# A nanobody meets a Rho termination factor-like domain

One threonine, on a loop between two helices, touches all three binding loops of our starting nanobody. It belongs to our target, a Rho termination factor-like N-terminal domain-containing protein, and it has glutamates close by on either side.

Here is the target: MRKYEKMNQVYTVQEGSLLEAQLIADGFEEVIEDGQIAEILATYSLSEMTLAELKALAKEKGIEGYSTKSKDELLEVLNGQI

And here is the starting binder: EVQLQASGGGLVQPGGSLRLSCAASGITVSTYNMSWYRQAPGKQREVVATIESDGYIWYQDSVEGRFTISRDMAKNTVYLQMNSLKPEDTAVYFCNARKDFHFRSRYWGQGTQVTVSS

Modelled complex:
Amino acid sequence: MRKYEKMNQVYTVQEGSLLEAQLIADGFEEVIEDGQIAEILATYSLSEMTLAELKALAKEKGIEGYSTKSKDELLEVLNGQI
Amino acid sequence: EVQLQASGGGLVQPGGSLRLSCAASGITVSTYNMSWYRQAPGKQREVVATIESDGYIWYQDSVEGRFTISRDMAKNTVYLQMNSLKPEDTAVYFCNARKDFHFRSRYWGQGTQVTVSS
Repeated sequence: MRKYEKMNQVYTVQEGSLLEAQLIADGFEEVIEDGQIAEILATYSLSEMTLAELKALAKEKGIEGYSTKSKDELLEVLNGQI
Repeated sequence: EVQLQASGGGLVQPGGSLRLSCAASGITVSTYNMSWYRQAPGKQREVVATIESDGYIWYQDSVEGRFTISRDMAKNTVYLQMNSLKPEDTAVYFCNARKDFHFRSRYWGQGTQVTVSS
């Protein structure tokens, strides 16, 4: 089951369902609970994240100039690789 | 029902070329972030190229300059042109579709095998 929200509306739906696809098409965003974030990051590489998602993460981490960085630049800074 | 159908794999010699196709139904490719992933035997699946819904394109360093991702809106299809192929490009290739800030709700195609060997 996955939880989706938009403004004040919240739905919990089966993953892969037609209802899930409709909620995504209508602009609902997936709700990620605190206990789920570490699991998601453990199964995902930063390279799988979109430019917008990497910028949001960089902003959260306090990285200056994040808004003008390319994906490759964001990956370098967020991974701590030189 | 959302379906992504990947095709175009095969056996090719080093230095050769292949073009992979990912035909989509149930979604419009221009409104999704479309990616090509690959998985070699015994390795984790990795993203090699992405074309984001707004047209922003990214390549993994190991394929940049050799691979080109593109999409055809009329055919609702995403392509991966693979040139100058190397043995290390041998893998099953998968296409993927997702929206920004949707980390678990994403669509996968069936894989297509690419083998680069003399």

We number residues sequentially along each chain, without an antibody scheme. Every structure and every verdict of stronger or weaker comes from computation, not from a binding experiment. A script chooses the changes, and each round applies them to the best design so far, which we call the baseline.

That threonine is Thr50, and the binder meets it with Asn33 from CDR1, Glu52 from CDR2 and Asp100 from CDR3. On one side, binder Arg98 forms a salt bridge with target Glu53. On the other, the binder's framework residues Tyr37 and Val47 rest against target Glu48.

## Around target Thr50 and Glu53

Round 1 changes the binder's glutamate 52 to proline, aspartate 100 to tyrosine and arginine 104 to lysine. Predicted binding is far weaker, and the baseline stays. The variant cannot be placed reliably, so we see only what is at stake: Glu52 hydrogen-bonds to the backbone of target Leu51, Asp100 bonds to target Thr50, and Arg104 pairs with target Glu30. Disturbing any of these might be responsible.

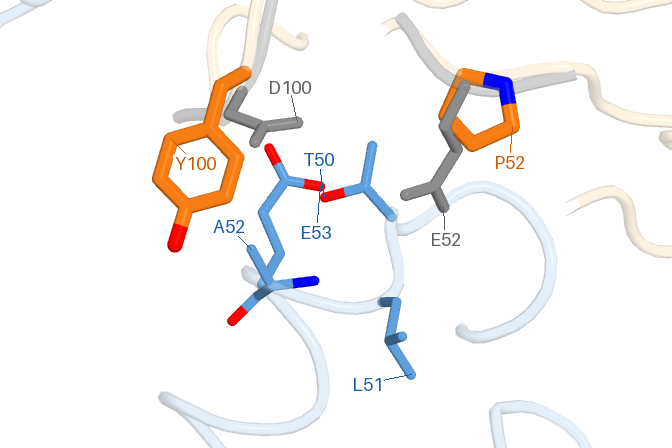
Aspartate 100 to tyrosine and glutamate 52 to proline are laid onto the earlier pose, with old side chains gray, new ones orange, and target Thr50, Leu51 and Glu53 blue. The close-ups each come from a single predicted structure, whose polar contacts are dashed; the text follows the consensus of the predictions, so the two can differ.

In round 2 we take aspartate 100 to serine and phenylalanine 103 to leucine, and predicted binding is stronger. Serine keeps the hydrogen bond to target Thr50 while removing a negative charge beside target Glu53, which plausibly relieves repulsion. The pose also shifts, and position 103 leaves target Ile40 and Tyr44 for Glu30 and Ile32. We cannot divide the credit, and both changes enter the baseline.

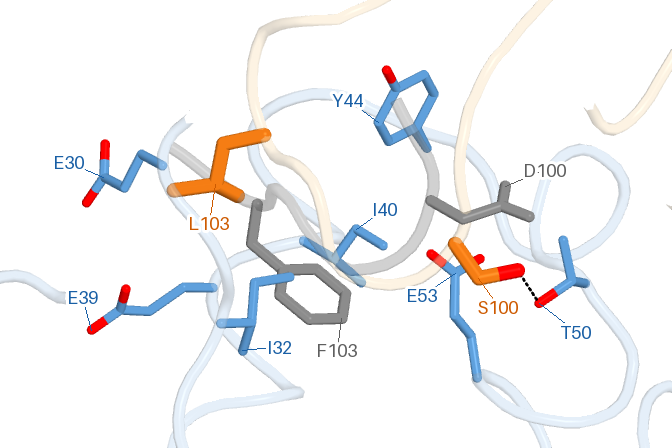
Phenylalanine 103 to leucine and aspartate 100 to serine appear with target Glu30, Ile32, Thr50 and Glu53.

Round 3 tries serine 100 to leucine with tyrosine 107 to phenylalanine. The result is weaker predicted binding, so neither stays. Leucine lies against target Thr50, Ala52 and Glu53, but has no hydroxyl to bond with the threonine. Phe107 only grazes target Glu29, which makes the missing hydrogen bond the likelier explanation.

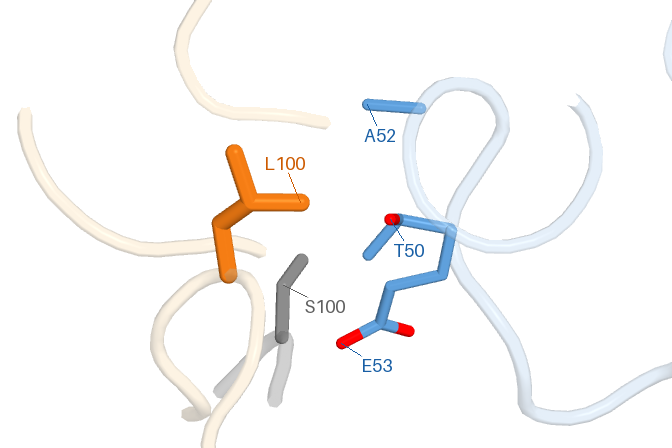
Serine 100 to leucine is shown beside target Thr50, Ala52 and Glu53.

Round 4 brings lysine 99 to phenylalanine, leucine 103 to arginine and arginine 106 to tyrosine. Predicted binding becomes much weaker, and we keep the baseline. In a shifted pose, Phe99 reaches target Arg2 and Glu15, and Arg103 meets target Thr43. But position 106 loses its salt bridge to target Glu48, and binder Asn33 and Ser100 let go of target Thr50. The new contacts apparently cannot repay those losses.

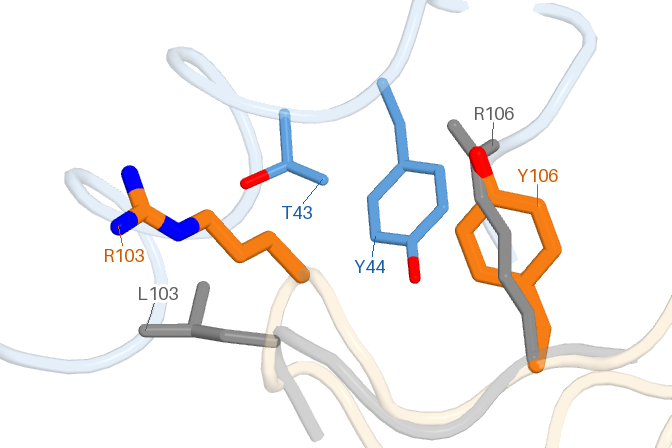
Leucine 103 to arginine and arginine 106 to tyrosine appear near target Thr43 and Tyr44, with the old binder laid onto the new pose.

## The CDR3 tip and the CDR2 flank

For round 5, we change histidine 102 to glutamine and serine 105 to aspartate. Predicted binding strengthens, and both are carried forward. The old residues each hydrogen-bond to target Glu29, whereas Gln102 just brushes target Ile40 and Asp105 has no steady partner. Those contacts do not explain the gain. It may be indirect: binder Trp58 regains target Ser47, and binder Arg98 trades a hydrogen bond to target Tyr44 for one to the Glu48 backbone.

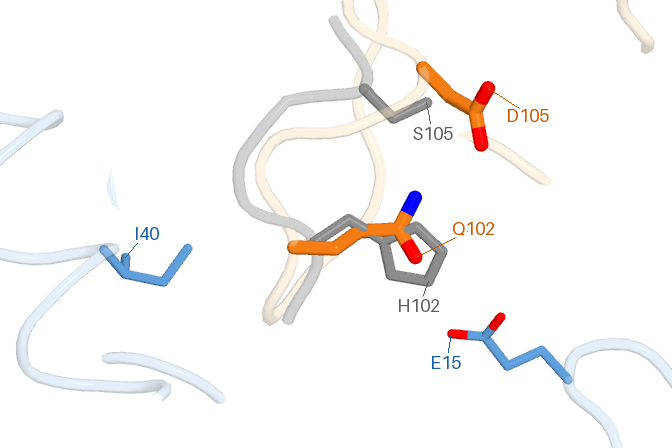
Histidine 102 to glutamine and serine 105 to aspartate appear with target Glu15 and Ile40, the old binder overlaid on the new pose.

Round 6 pairs tyrosine 56 to phenylalanine with phenylalanine 101 to leucine, and predicted binding is far weaker. Phe56 still lies against target Leu51 and Lys71, but without the hydroxyl it cannot bond to the Lys71 backbone. Leu101 gains a backbone hydrogen bond to target Gln36 while losing touch with target Ala52 and Ala56. Either loss could matter, and both changes are dropped.

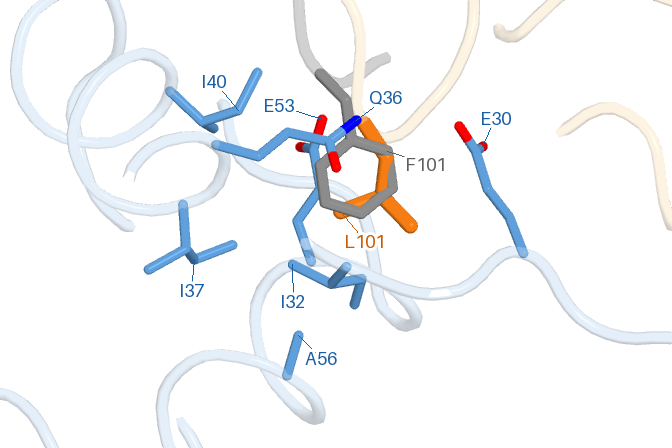
Phenylalanine 101 to leucine is shown among target Ile32, Gln36, Glu53 and Ala56.

With glutamate 52 to asparagine and arginine 98 to leucine, round 7 gives much weaker predicted binding. No dependable pose emerges, and the baseline holds. There, Arg98 does three jobs on the target: it leans on Tyr44, bonds to the Glu48 backbone and pairs with Glu53. A leucine side chain can do neither polar job. Asparagine, shorter than glutamate and uncharged, may also miss the backbone of target Leu51.

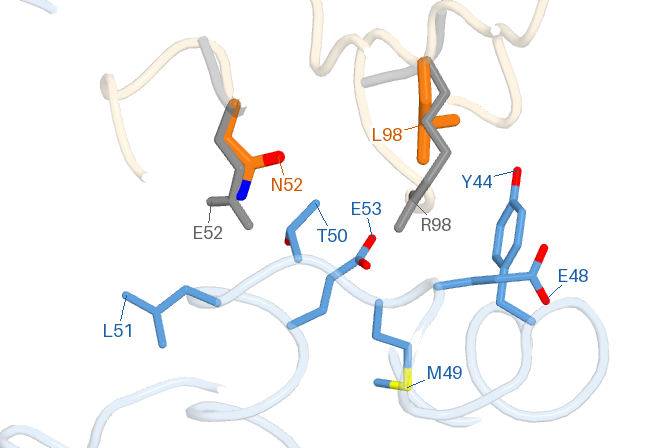
Arginine 98 to leucine and glutamate 52 to asparagine are laid onto the earlier pose beside target Tyr44, Glu48, Leu51 and Glu53.

Round 8 combines tyrosine 56 to phenylalanine with leucine 103 to tyrosine. Predicted binding is far weaker, and we keep neither. Position 56 again loses its bond to target Lys71. In this baseline, Leu103 nestles against target Ile40, Thr43 and Tyr44, whereas the larger tyrosine meets Glu39 and Thr43. Phe56 is common to two poor results, but we never see it alone, so its share is uncertain.

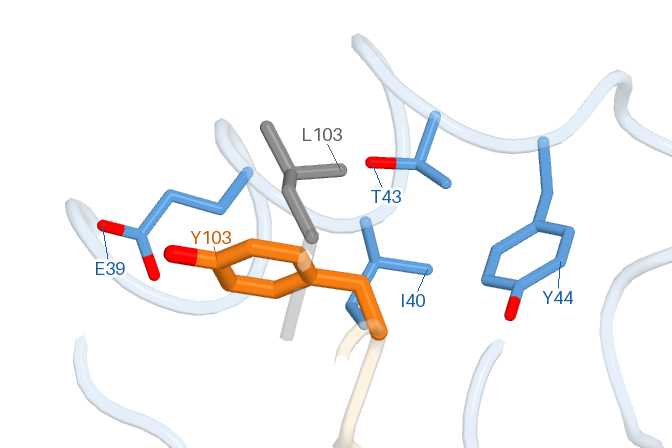
Leucine 103 to tyrosine appears beside target Glu39, Ile40, Thr43 and Tyr44.

In round 9, phenylalanine 101 to isoleucine and arginine 106 to asparagine make predicted binding weaker. Position 106 hardly engages the target before or after. Ile101, however, leaves the patch around target Glu53 for Gln36 and Ile40, and binder Ser100 loses its hold on target Thr50 and Glu53. Isoleucine branches close to the backbone, which may reshape the loop. The baseline is unchanged.

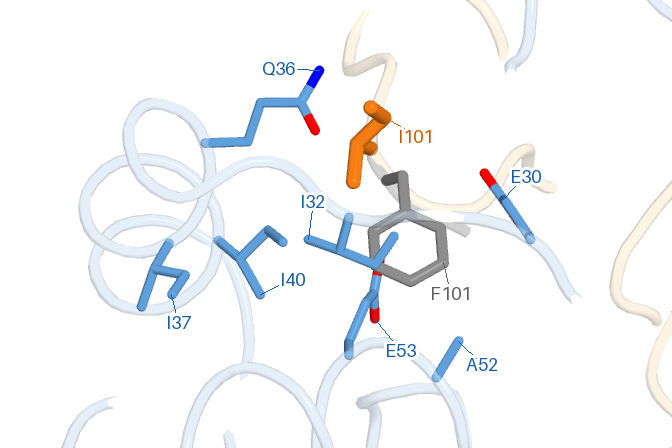
Phenylalanine 101 to isoleucine is shown with target Ile32, Gln36, Ile40 and Glu53.

Round 10 takes glutamate 52 to isoleucine and leucine 103 to methionine. Predicted binding comes out much weaker, and both are set aside. We have no trustworthy pose to inspect, but isoleucine's side chain cannot accept a hydrogen bond from the backbone of target Leu51. Three different replacements for binder Glu52 now coincide with an uncertain pose, suggesting an anchoring role, although each comes with other changes.

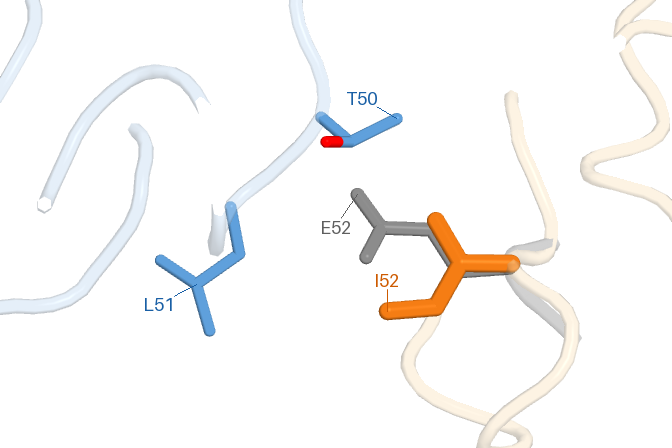
Glutamate 52 to isoleucine is laid onto the earlier pose next to target Thr50 and Leu51.

Round 11 changes tyrosine 56 to arginine, phenylalanine 101 to glycine and arginine 104 to serine. Predicted binding is stronger, and all three join the baseline. Arg56 stays against target Leu51 and exchanges the bond to Lys71 for a salt bridge with Glu29. Gly101 gives up the ring's packing but keeps the backbone bond to target Glu53. Position 104 loses its salt bridge to target Glu15, which binder Lys99 now contacts. Binder Thr31 and Asp54 also reach target Arg2 and Ile24, respectively. Perhaps a slimmer CDR3 lets the other loops settle closer.

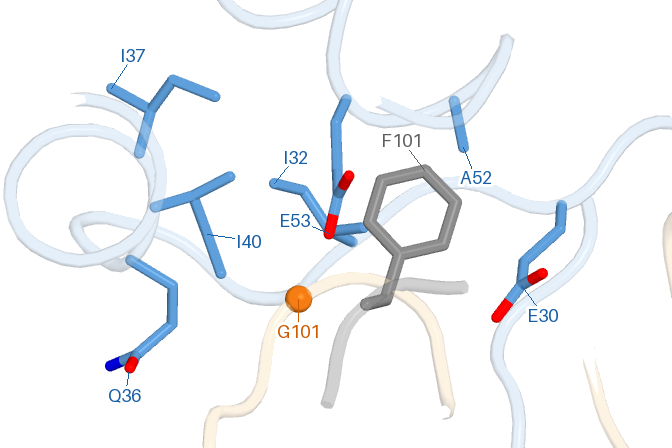
Phenylalanine 101 to glycine appears among target Ile32, Gln36, Ala52 and Glu53.

## From the central loop out to target Arg2

In round 12 we try asparagine 33 to leucine, tyrosine 59 to histidine and arginine 98 to histidine. Predicted binding is far weaker, so the baseline stands. The variant's placement is too uncertain to read. In the baseline, Tyr59 has no lasting target contact, while Asn33 touches target Thr50. Histidine is shorter than arginine and mostly neutral, so it probably cannot preserve the salt bridge to target Glu53.

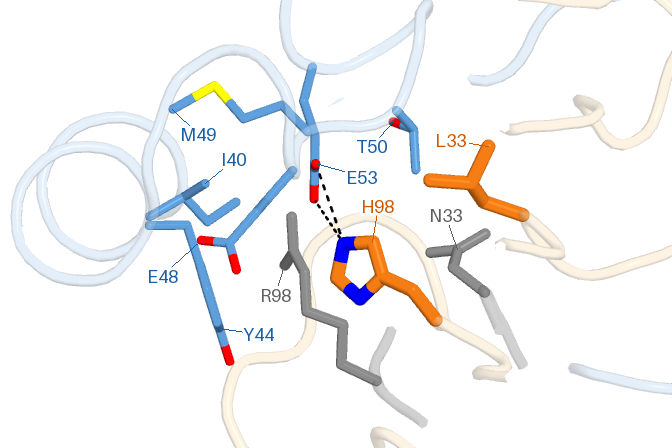
Arginine 98 to histidine and asparagine 33 to leucine are shown with target Tyr44, Glu48, Thr50 and Glu53.

Serine 53 to threonine and glycine 101 to methionine make up round 13, where predicted binding is much weaker. Thr53 loses a faint contact with target Arg2. Methionine adds packing against target Glu30, Ile32, Ala52 and Glu53, which looks attractive locally. Yet the contacts that binder Thr31, Asp54 and Lys99 gain in round 11 all disappear, so bulk here may cost fit elsewhere. Neither change is kept.

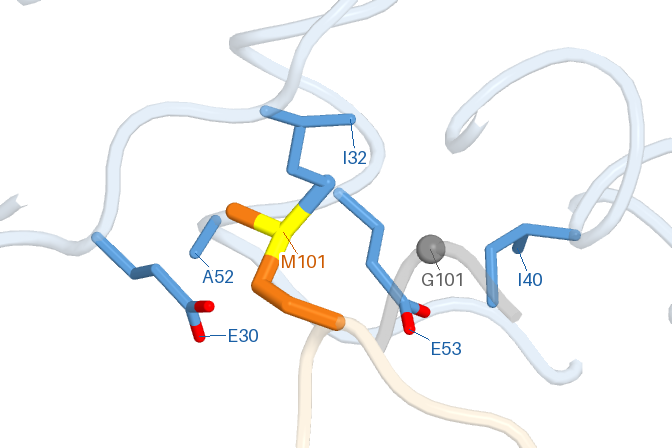
Glycine 101 to methionine appears beside target Glu30, Ile32, Ala52 and Glu53.

Round 14 introduces threonine 31 to lysine, serine 53 to aspartate and leucine 103 to isoleucine. We get far weaker predicted binding and stay with the baseline. Position 31 trades its backbone bond to target Arg2 for contact with Gly16. Asp53 pairs with that arginine, but also approaches the negative charge of target Glu30. Ile103 keeps target Thr43 while exchanging Ile40 for Glu39, plausibly a poorer partner for a hydrocarbon.

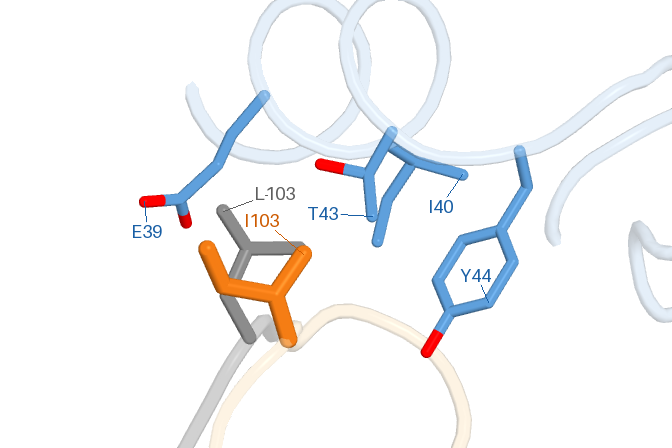
Leucine 103 to isoleucine is shown against target Glu39, Ile40, Thr43 and Tyr44.

Round 15 changes arginine 56 to tyrosine and serine 100 to aspartate, restoring two starting residues. Predicted binding weakens, and both are discarded. Tyr56 recovers the bond to target Lys71 but forfeits the salt bridge to Glu29. Asp100 bonds to target Thr50 and even pairs with Arg2, yet sits close to both Glu30 and Glu53. As in round 2, this acidic neighborhood seems to suit a neutral residue better.

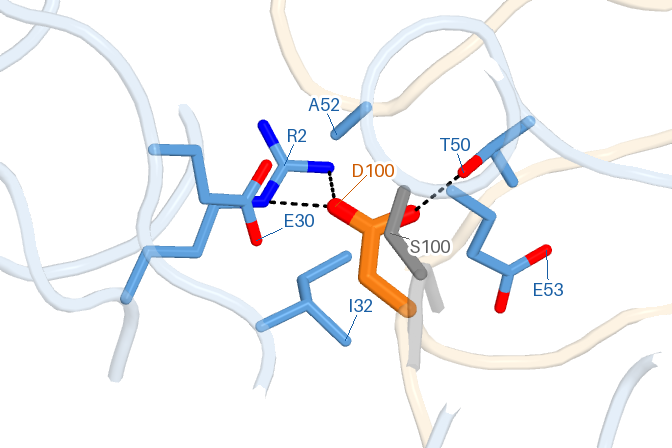
Serine 100 to aspartate appears among target Arg2, Glu30, Thr50 and Glu53.

For round 16, the changes are serine 53 to lysine and arginine 98 to histidine, and predicted binding is much weaker. Lys53 forms salt bridges with target Glu20 and Glu30, though near the positive Arg2. His98 merely skims target Glu48 and Thr50, losing the arginine's interactions, and binder Thr31 and Asp54 lose their partners too. New salt bridges at the edge apparently do not compensate, and the baseline remains.

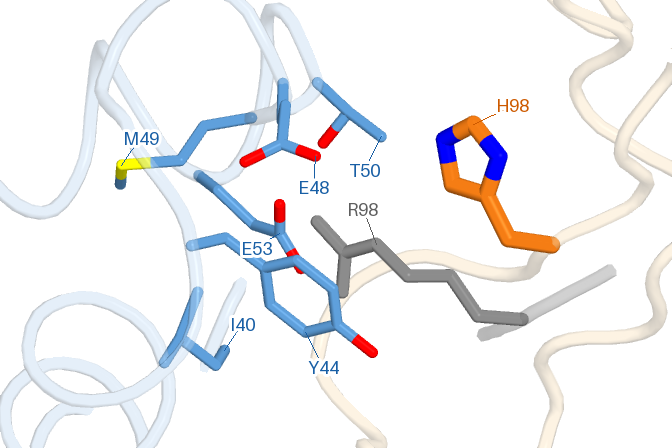
Arginine 98 to histidine is shown with target Tyr44, Glu48, Thr50 and Glu53.

Round 17 takes arginine 56 to aspartate and glycine 101 to phenylalanine. Predicted binding is far weaker, and neither change stays. Reversing the charge at position 56 removes the salt bridge to target Glu29 and most of the contact with Leu51. Phe101 covers target Ile32, Ala52, Glu53 and Ala56 again but, as with methionine, binder Thr31, Asp54 and Lys99 lose their contacts. Charge and bulk may both contribute.

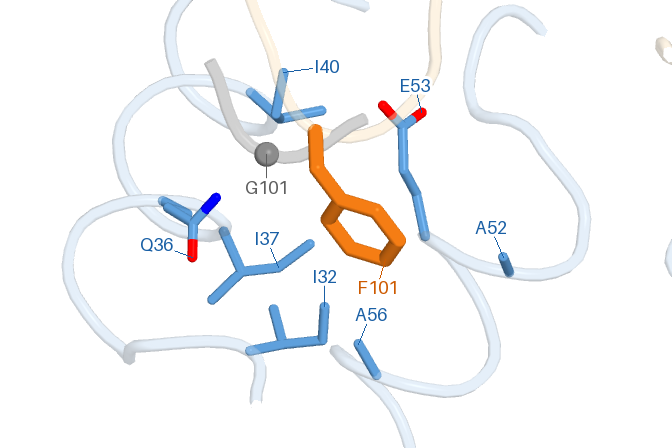
Glycine 101 to phenylalanine appears beside target Ile32, Ala52, Glu53 and Ala56.

## The whole interface

Our best design is the one from round 11, with far stronger predicted binding than the start. It carries Arg56, Ser100, Gly101, Gln102, Leu103, Ser104 and Asp105, accumulated over rounds 2, 5 and 11.

Its sequence is: EVQLQASGGGLVQPGGSLRLSCAASGITVSTYNMSWYRQAPGKQREVVATIESDGRIWYQDSVEGRFTISRDMAKNTVYLQMNSLKPEDTAVYFCNARKSGQLSDRYWGQGTQVTVSS

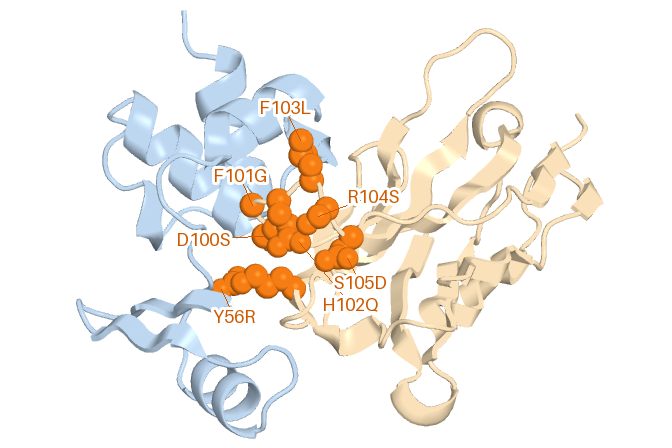
The final complex shows the target in pale blue and the binder in pale orange, with side chains that differ from the start as orange spheres.

So what does this target want? Every round bundles changes, so our position-by-position reading is an inference. At the center, the predictions favor keeping binder Glu52 to bond with the backbone of target Leu51, and binder Arg98 to span target Tyr44, Glu48 and Glu53. At binder position 100, they favor a small, neutral hydrogen-bonding partner for target Thr50. Alongside, the best design retains binder Asn33, Tyr37, Val47 and Trp58, the last three never tested.

Further out, the predictions favor arginine at binder position 56, facing target Glu29, together with glycine at 101, where the backbone alone bonds to target Glu53. At binder position 103, they favor leucine against target Ile40 and Thr43.

They argue against replacing binder Glu52 or Arg98, putting a negative charge at 56 or 100, or returning bulk to 101 in this design. And they favor judging a change across the whole interface, because extra packing or a new salt bridge can come with weaker predicted binding when contacts elsewhere are lost.